# Fitting a nanobody to a DUF5615 protein

The nanobody in this post covers two short helical stretches of a DUF5615 domain-containing protein from a Chloroflexota bacterium, along with the loop between them. The surface mixes hydrophobic side chains with an arginine and a histidine.

The target sequence is: MSQPKIRFYLDENMDPKISEQLRRRGLDALSARDVGLLNVADGVQLRFAAAHGRVLCSKDSDFADPANWVVKHDGIAYFPDRSVSIGYAINALLELYRKETAENLKNSLRYL

The starting nanobody is: EVQLVESGGGLVQAGGSLRLSCVASGIKSLSESLAWYRQPPGNERDWVATITPAGSYSADSVKGRFTVSRDNAKNTLYLQMNSLEPEDTATYYCWDIDRDIWGQGTLVTVSS

Predicted structure:
């Protein structure tokens, strides 16, 4: 019985080329820019990711504080260094995908 | 108490059109971030379209065929569905993302 694979949702502060490159590698990735959720509250981003069964990928430190988790979610992948390269972010998310299960990420935070 | 009620679903032949409505009650106005989702029989909910002050966006599978709009005076969200295909068969839900309120759904069945 196969385990559900991690699906990604990139916050508007993540370069959309990251989601494009993940998709080119066969991963299921979507960005806030793809769905038109620009300049919306952080709560909207987390709700959308959770409703879509996706790990929220963000550089926004507000997501690193559980007091801001307005809903139960499918995981948060947080990049504390806002200056990380696109290549670093892609490799970090690929490593997360390979090493973690979707179940293990539920309601969890990972520093990348 | 706040409720969202979808209507306009039904049985339609492939190639046909339907317009779905989502009416809010118990609040003065719908929020700024609104969406349509659908749940095909036996499958998970999937994103269809989003509307915010920045504009409207649709999933690739419905782009060019479905148009989301809103009428603030009537406190109503719409989904115009044209060129319907059997694969569009699903229960359609409206979602007020800011308030995290879902409607009860309206069934759309597209026959060949």
């Amino acid at each position: 019985m196969s385990q559900p694979k991690i699906r990604f949702y990139l916050d508007e502060n993540m370069d959309p080329k990251i989601s494009e490159q993940l998709r080119r590698r066969g991963l299921d990735a979507l960005s806030a820019r793809d769905v038109g959720l620009l300049n919306v509250a952080d709560g909207v981003q987390l709700r959308f990711a959770a409703a879509h069964g996706r790990v929220l990928c963000s550089k926004d430190s507000d997501f690193a504080d559980p007091a801001n988790w307005v809903v139960k979610h499918d995981g948060i992948a947080y990049f504390p260094d806002r200056s990380v390269s696109i290549g670093y972010a892609i490799n970090a998310l690929l490593e997360l995908y390979r090493k973690e299960t979707a179940e293990n990420l539920k309601n969890s935070l990972r520093y990348l | 108490e706040v409720q969202l009620v979808e209507s306009g679903g039904g049985l339609v032949q492939a190639g046909g059109s339907l317009r779905l409505s989502c009416v809010a009650s118990g609040i003065k106005s719908l929020s700024e971030s609104l969406a349509w989702y659908r749940q095909p029989p036996g499958n998970e909910r999937d994103w269809v379209a989003t509307i915010t002050p920045a504009g409207s966006y649709s999933a690739d599978s419905v782009k060019g065929r479905f148009t989301v709009s809103r009428d603030n005076a009537k406190n109503t969200l719409y989904l115009q569905m044209n060129s319907l295909e059997p694969e569009d068969t699903a229960t359609y839900y409206c979602w007020d993302i800011d308030r995290d309120i879902w409607g009860q759904g309206t069934l759309v069945t597209v026959s060949s």

Every structure and every effect on binding described here comes from computation, with no experiment behind it. Each trial makes one substitution in the reference, meaning the best design so far.

## CDR1 and CDR2 at the target's hydrophobic patch

The binder's Thr50, in CDR2, rests against target Leu37. Should we expect T50D to boost binding? No, expect a steep decline. The variant has no reliable predicted placement, perhaps because a carboxylate is costly to bury beside a leucine.

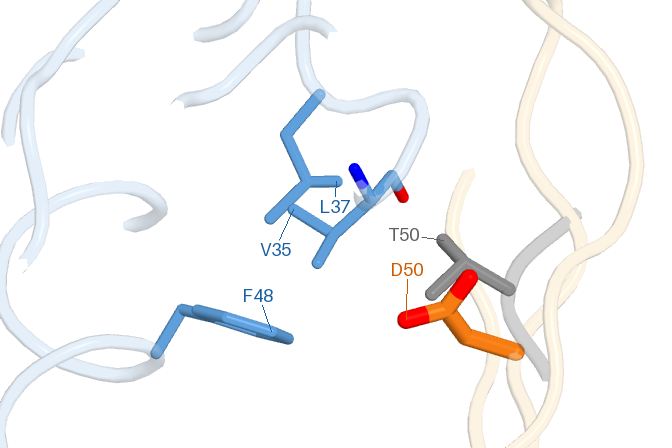
T50D, with the old side chain gray, the new one orange, and target Val35, Leu37 and Phe48 blue. Dashes in these pictures mark polar contacts in a single prediction; the text follows the consensus of the predictions, so the two can differ.

In CDR1, Ser33 touches target Val44. Does S33D make a stronger binder than the reference, or a weaker one? A much weaker one, by prediction. No convincing complex emerges, and a charge facing a nonpolar side chain is again a plausible cause.

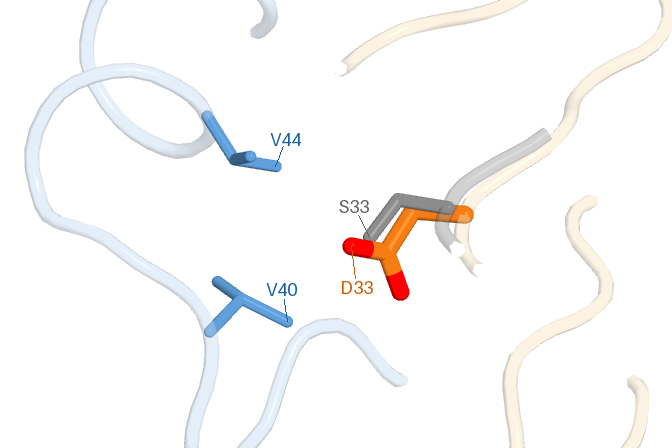
S33D beside target Val40 and Val44.

Back at the binder threonine that meets target Leu37, is it true that T50N would impair recognition? Not true: predicted recognition improves, and this variant becomes the reference. Asn50 hydrogen-bonds to the backbone of target Val35, which a neutral amide can do without burying a charge.

Rearrangements in the binder's framework may also contribute. Its Tyr37 leaves target Phe48 to pack and hydrogen-bond with target His52, its Asp46 loses a bond to that histidine, and its Trp102 parts from target Ala51.

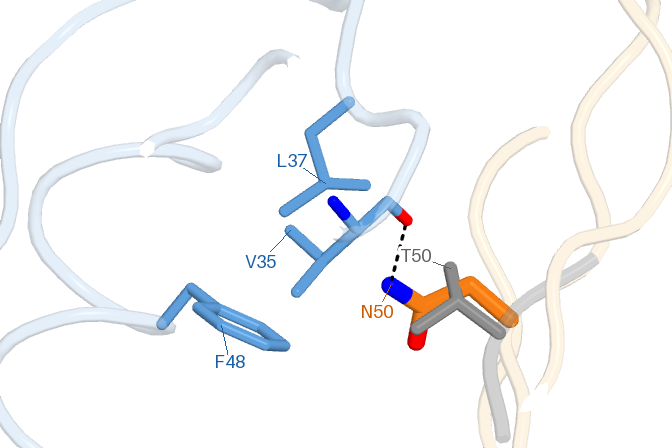
T50N with target Val35, Leu37 and Phe48.

With binder Asn50 bonded to the target backbone, should we expect a boost from N50Y? No, a large decline is likely. The model finds no dependable binding arrangement, possibly because the ring is too bulky and cannot reproduce the amide's bond.

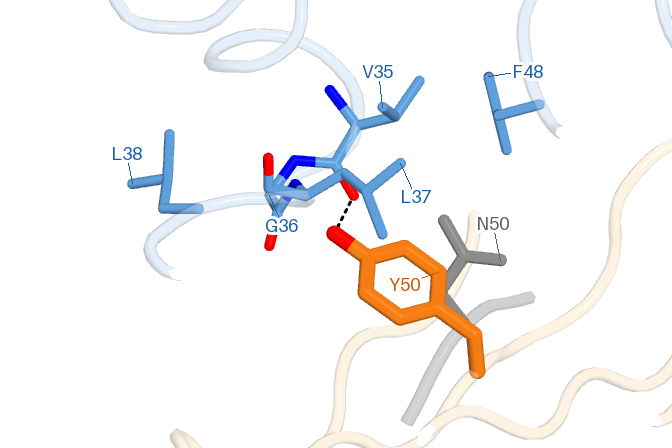
N50Y with target Val35, Gly36, Leu37, Leu38 and Phe48.

## Around target Arg47 and Val35

The binder's Asp98, in CDR3, makes a backbone hydrogen bond with target Arg47. Which better describes the D98N variant, stronger or weaker? Weaker, the prediction says. Asn98 only grazes target Val44 and Arg47, so the negative charge may have helped hold the loop near the arginine.

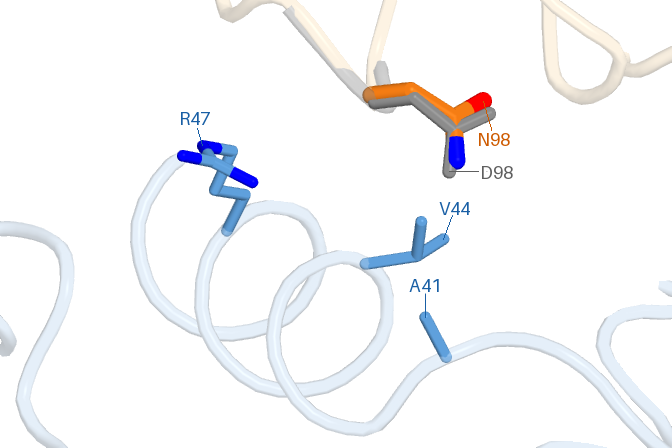
D98N near target Ala41, Val44 and Arg47.

Binder Tyr57 lies against target Val35 and Gly36. Would Y57M impair recognition? No, recognition is predicted to improve, and Met57 joins Asn50 in the reference. Methionine touches the same target residues, so the contacts alone do not explain the gain.

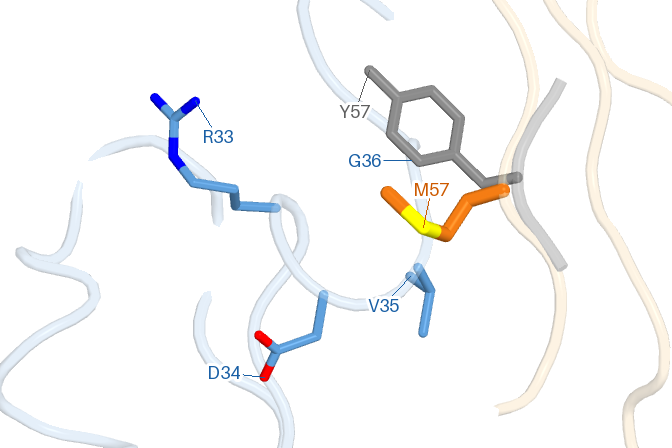
Y57M alongside target Arg33, Asp34, Val35 and Gly36.

Binder Asp100 leans on target Arg47 and forms a salt bridge with it. Is D100Y likely to boost binding? No, expect a sharp drop. The variant cannot be placed reliably, probably because a neutral ring cannot replace the charge pair.

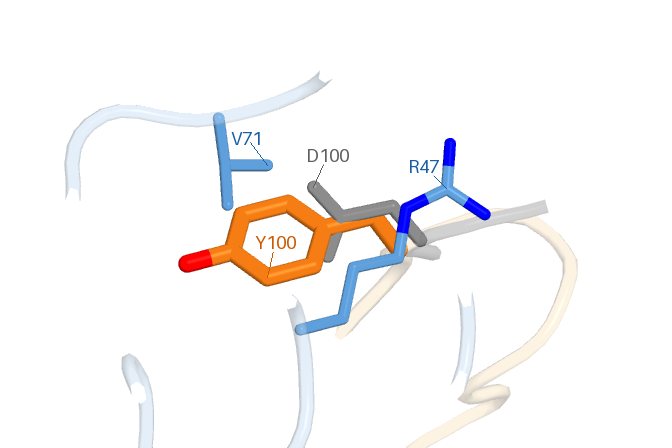
D100Y with target Arg47 and Val71.

The binder's Trp95 spreads across target Arg47, Phe48 and Ala51. Is W95E stronger or weaker than the reference? Far weaker in the model, with no trustworthy bound structure. Glutamate might in principle pair with the arginine, but that seems a poor exchange for tryptophan's broad nonpolar face.

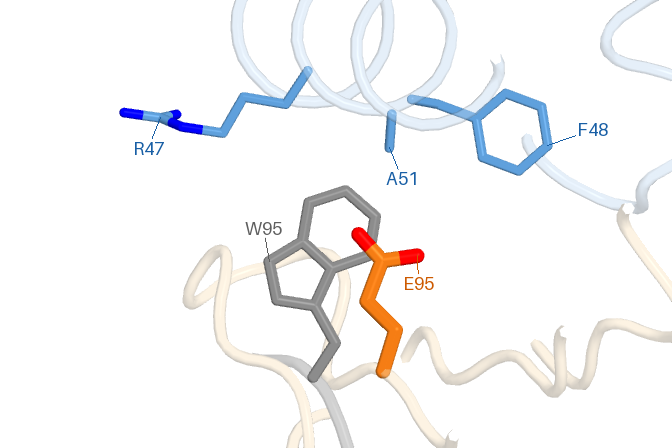
W95E against target Arg47, Phe48 and Ala51.

## Facing target Leu37 and Val44

In the current reference, Asn50 touches target Leu37 as well as bonding to the target's Val35 backbone. Is it true that N50Q would impair recognition? True, and severely, according to the prediction. No clear binding mode remains, which suggests that one extra methylene puts the amide out of position.

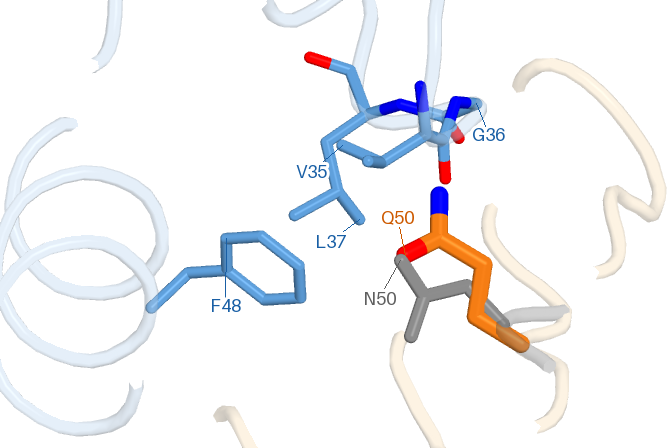
N50Q overlaid on the earlier design's pose, with target Val35, Gly36, Leu37 and Phe48.

Binder Ile97 packs against target Val44 and has a backbone hydrogen bond with target Arg47. Should we expect I97V to help binding? No, expect a major decline. The predicted complex becomes uncertain. Valine is just one carbon smaller, but that reach may be needed for snug packing.

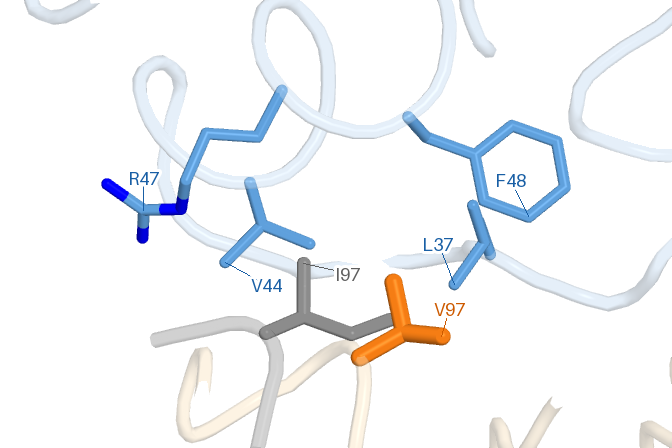
I97V among target Leu37, Val44, Arg47 and Phe48.

Binder Ser33 still sits against target Val44. Does S33A give a stronger binder or a weaker one? A stronger one, as computed, and Ala33 is carried forward with Asn50 and Met57. Alanine keeps the contact, and shedding the hydroxyl probably makes a better match for the nonpolar valine.

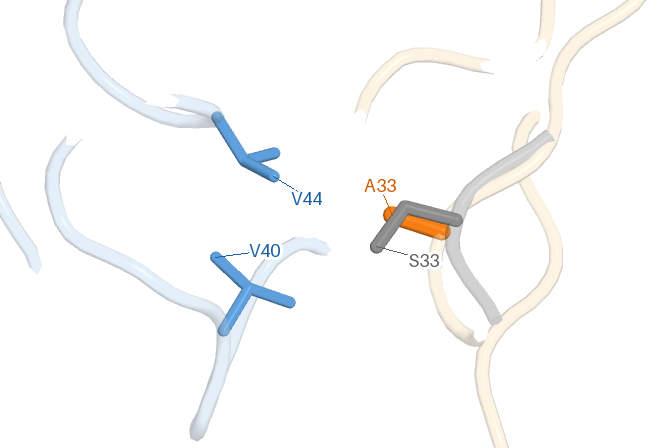
S33A next to target Val40 and Val44.

In this new reference, Asn50 retains its contacts with target Val35 and Leu37. Would N50Y impair recognition here? Yes, predicted recognition suffers badly, again without a credible complex. The alanine in CDR1 apparently does nothing to accommodate the ring.

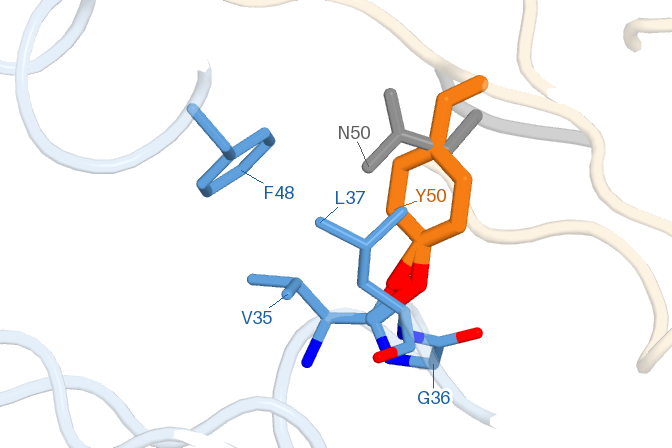
N50Y beside target Val35, Gly36, Leu37 and Phe48.

Should we expect a boost from N50F, which replaces that same backbone-bonded asparagine with phenylalanine? No, a steep decline is likely, and the binder's placement is unresolved. Since both aromatics fare poorly, bulk and the lost amide are likelier causes than tyrosine's hydroxyl.

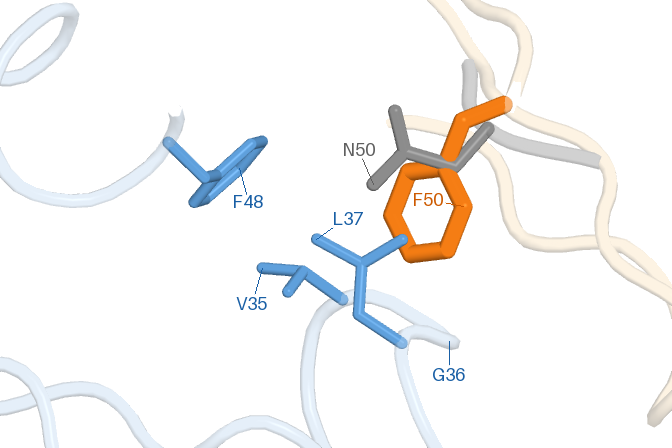
N50F overlaid on the earlier design's pose, with target Val35, Gly36, Leu37 and Phe48.

## Along the target loop and its flanking helices

Binder Met57 now rests on target Val35. Which describes M57G better, stronger or weaker? Neither: predicted binding is about equal, and the reference keeps methionine. Glycine only brushes target Val35 and Gly36. Elsewhere, binder Ile97 gains packing against target Arg47, while binder Tyr37 loses its packing against target His52. The earlier gain at this position may therefore owe more to removing tyrosine than to adding methionine.

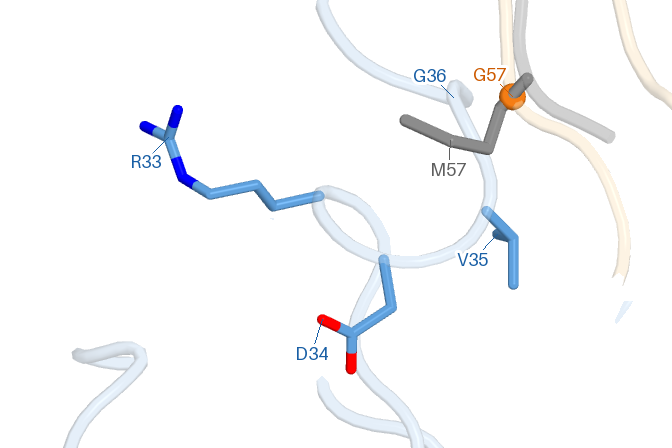
M57G alongside target Arg33, Asp34, Val35 and Gly36.

Binder Ala33 contacts target Val44. Is it true that A33W would impair recognition? True, the predicted loss is large, and no reliable pose is found. Tryptophan is hydrophobic, but probably far too big for a site that suits alanine.

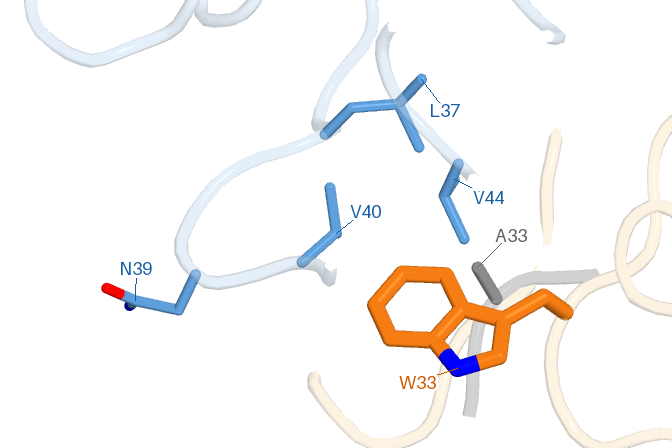
A33W with target Leu37, Asn39, Val40 and Val44.

In CDR2, Thr52 nestles against Val40 of the target loop. Might T52E boost binding? No, expect a large decline. The model cannot place this variant with confidence, plausibly because a long, charged side chain is a poor partner for valine.

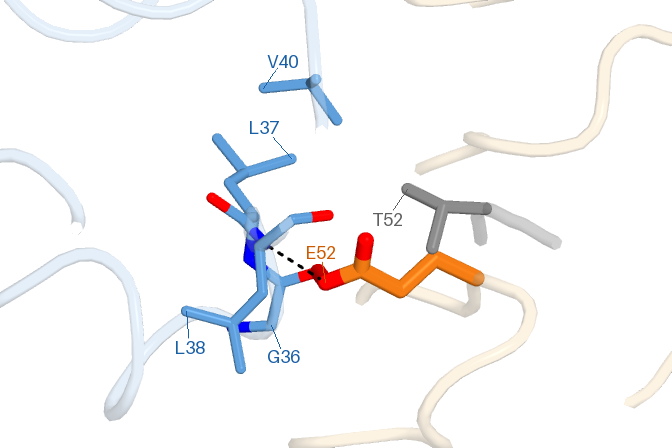
T52E near target Gly36, Leu37, Leu38 and Val40.

Binder Ile97 still meets target Val44 and keeps its backbone bond with target Arg47. With Ala33 now in the binder, is I97V stronger or weaker? Much weaker in the prediction, once more with no dependable complex. The repeat supports the idea that isoleucine's extra reach matters.

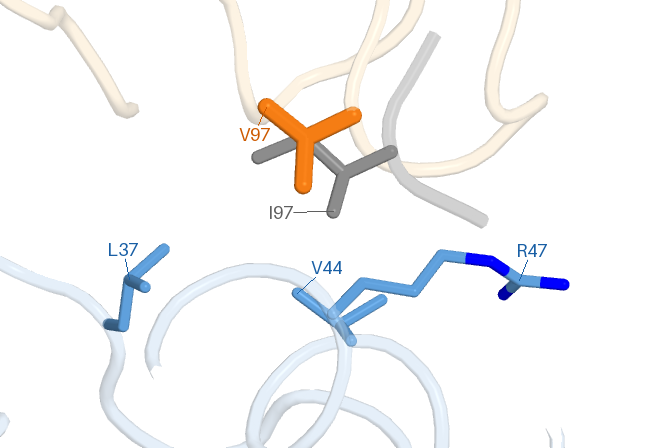
I97V with target Leu37, Val44 and Arg47.

## The whole interface

The best design combines S33A, T50N and Y57M. It is predicted to bind far better than the starting nanobody, and its interface is modelled with confidence.

Its sequence is: EVQLVESGGGLVQAGGSLRLSCVASGIKSLSEALAWYRQPPGNERDWVANITPAGSMSADSVKGRFTVSRDNAKNTLYLQMNSLEPEDTATYYCWDIDRDIWGQGTLVTVSS

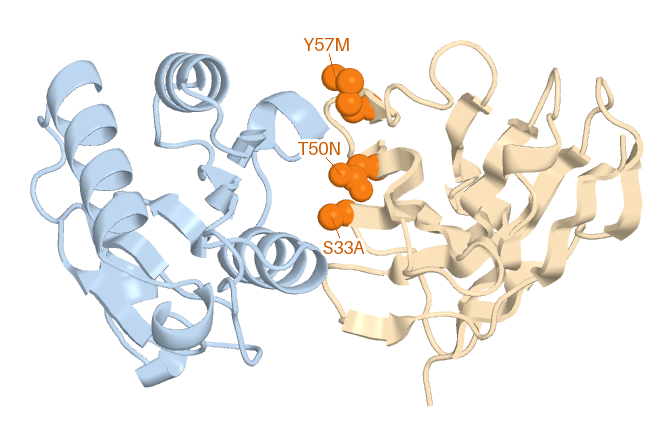
The final complex, with the target pale blue, the binder pale orange, and the side chains changed by S33A, T50N and Y57M as orange spheres.

The predictions favor a binder that covers this target's nonpolar surface with closely fitted side chains. Binder Trp95 spans target Arg47, Phe48 and Ala51, while binder Ile97 and a small, nonpolar Ala33 meet target Val44. Binder Thr52 covers target Val40. The framework's Trp47 and Tyr37, neither of which is varied here, add contacts around target His52.

Polar groups are favored where they have a specific partner. Binder position 50 does best with asparagine, a short neutral amide that reaches the target's Val35 backbone, and binder Asp98 and Asp100 supply negative charge near target Arg47. Binder position 57 is more forgiving, with methionine and glycine about equal.

The predictions argue against acidic residues at binder positions 33, 50, 52 and 95, rings at 33 and 50, and a longer amide at 50. They also favor keeping the binder's Ile97 at full length and both of its CDR3 aspartates near the target arginine charged.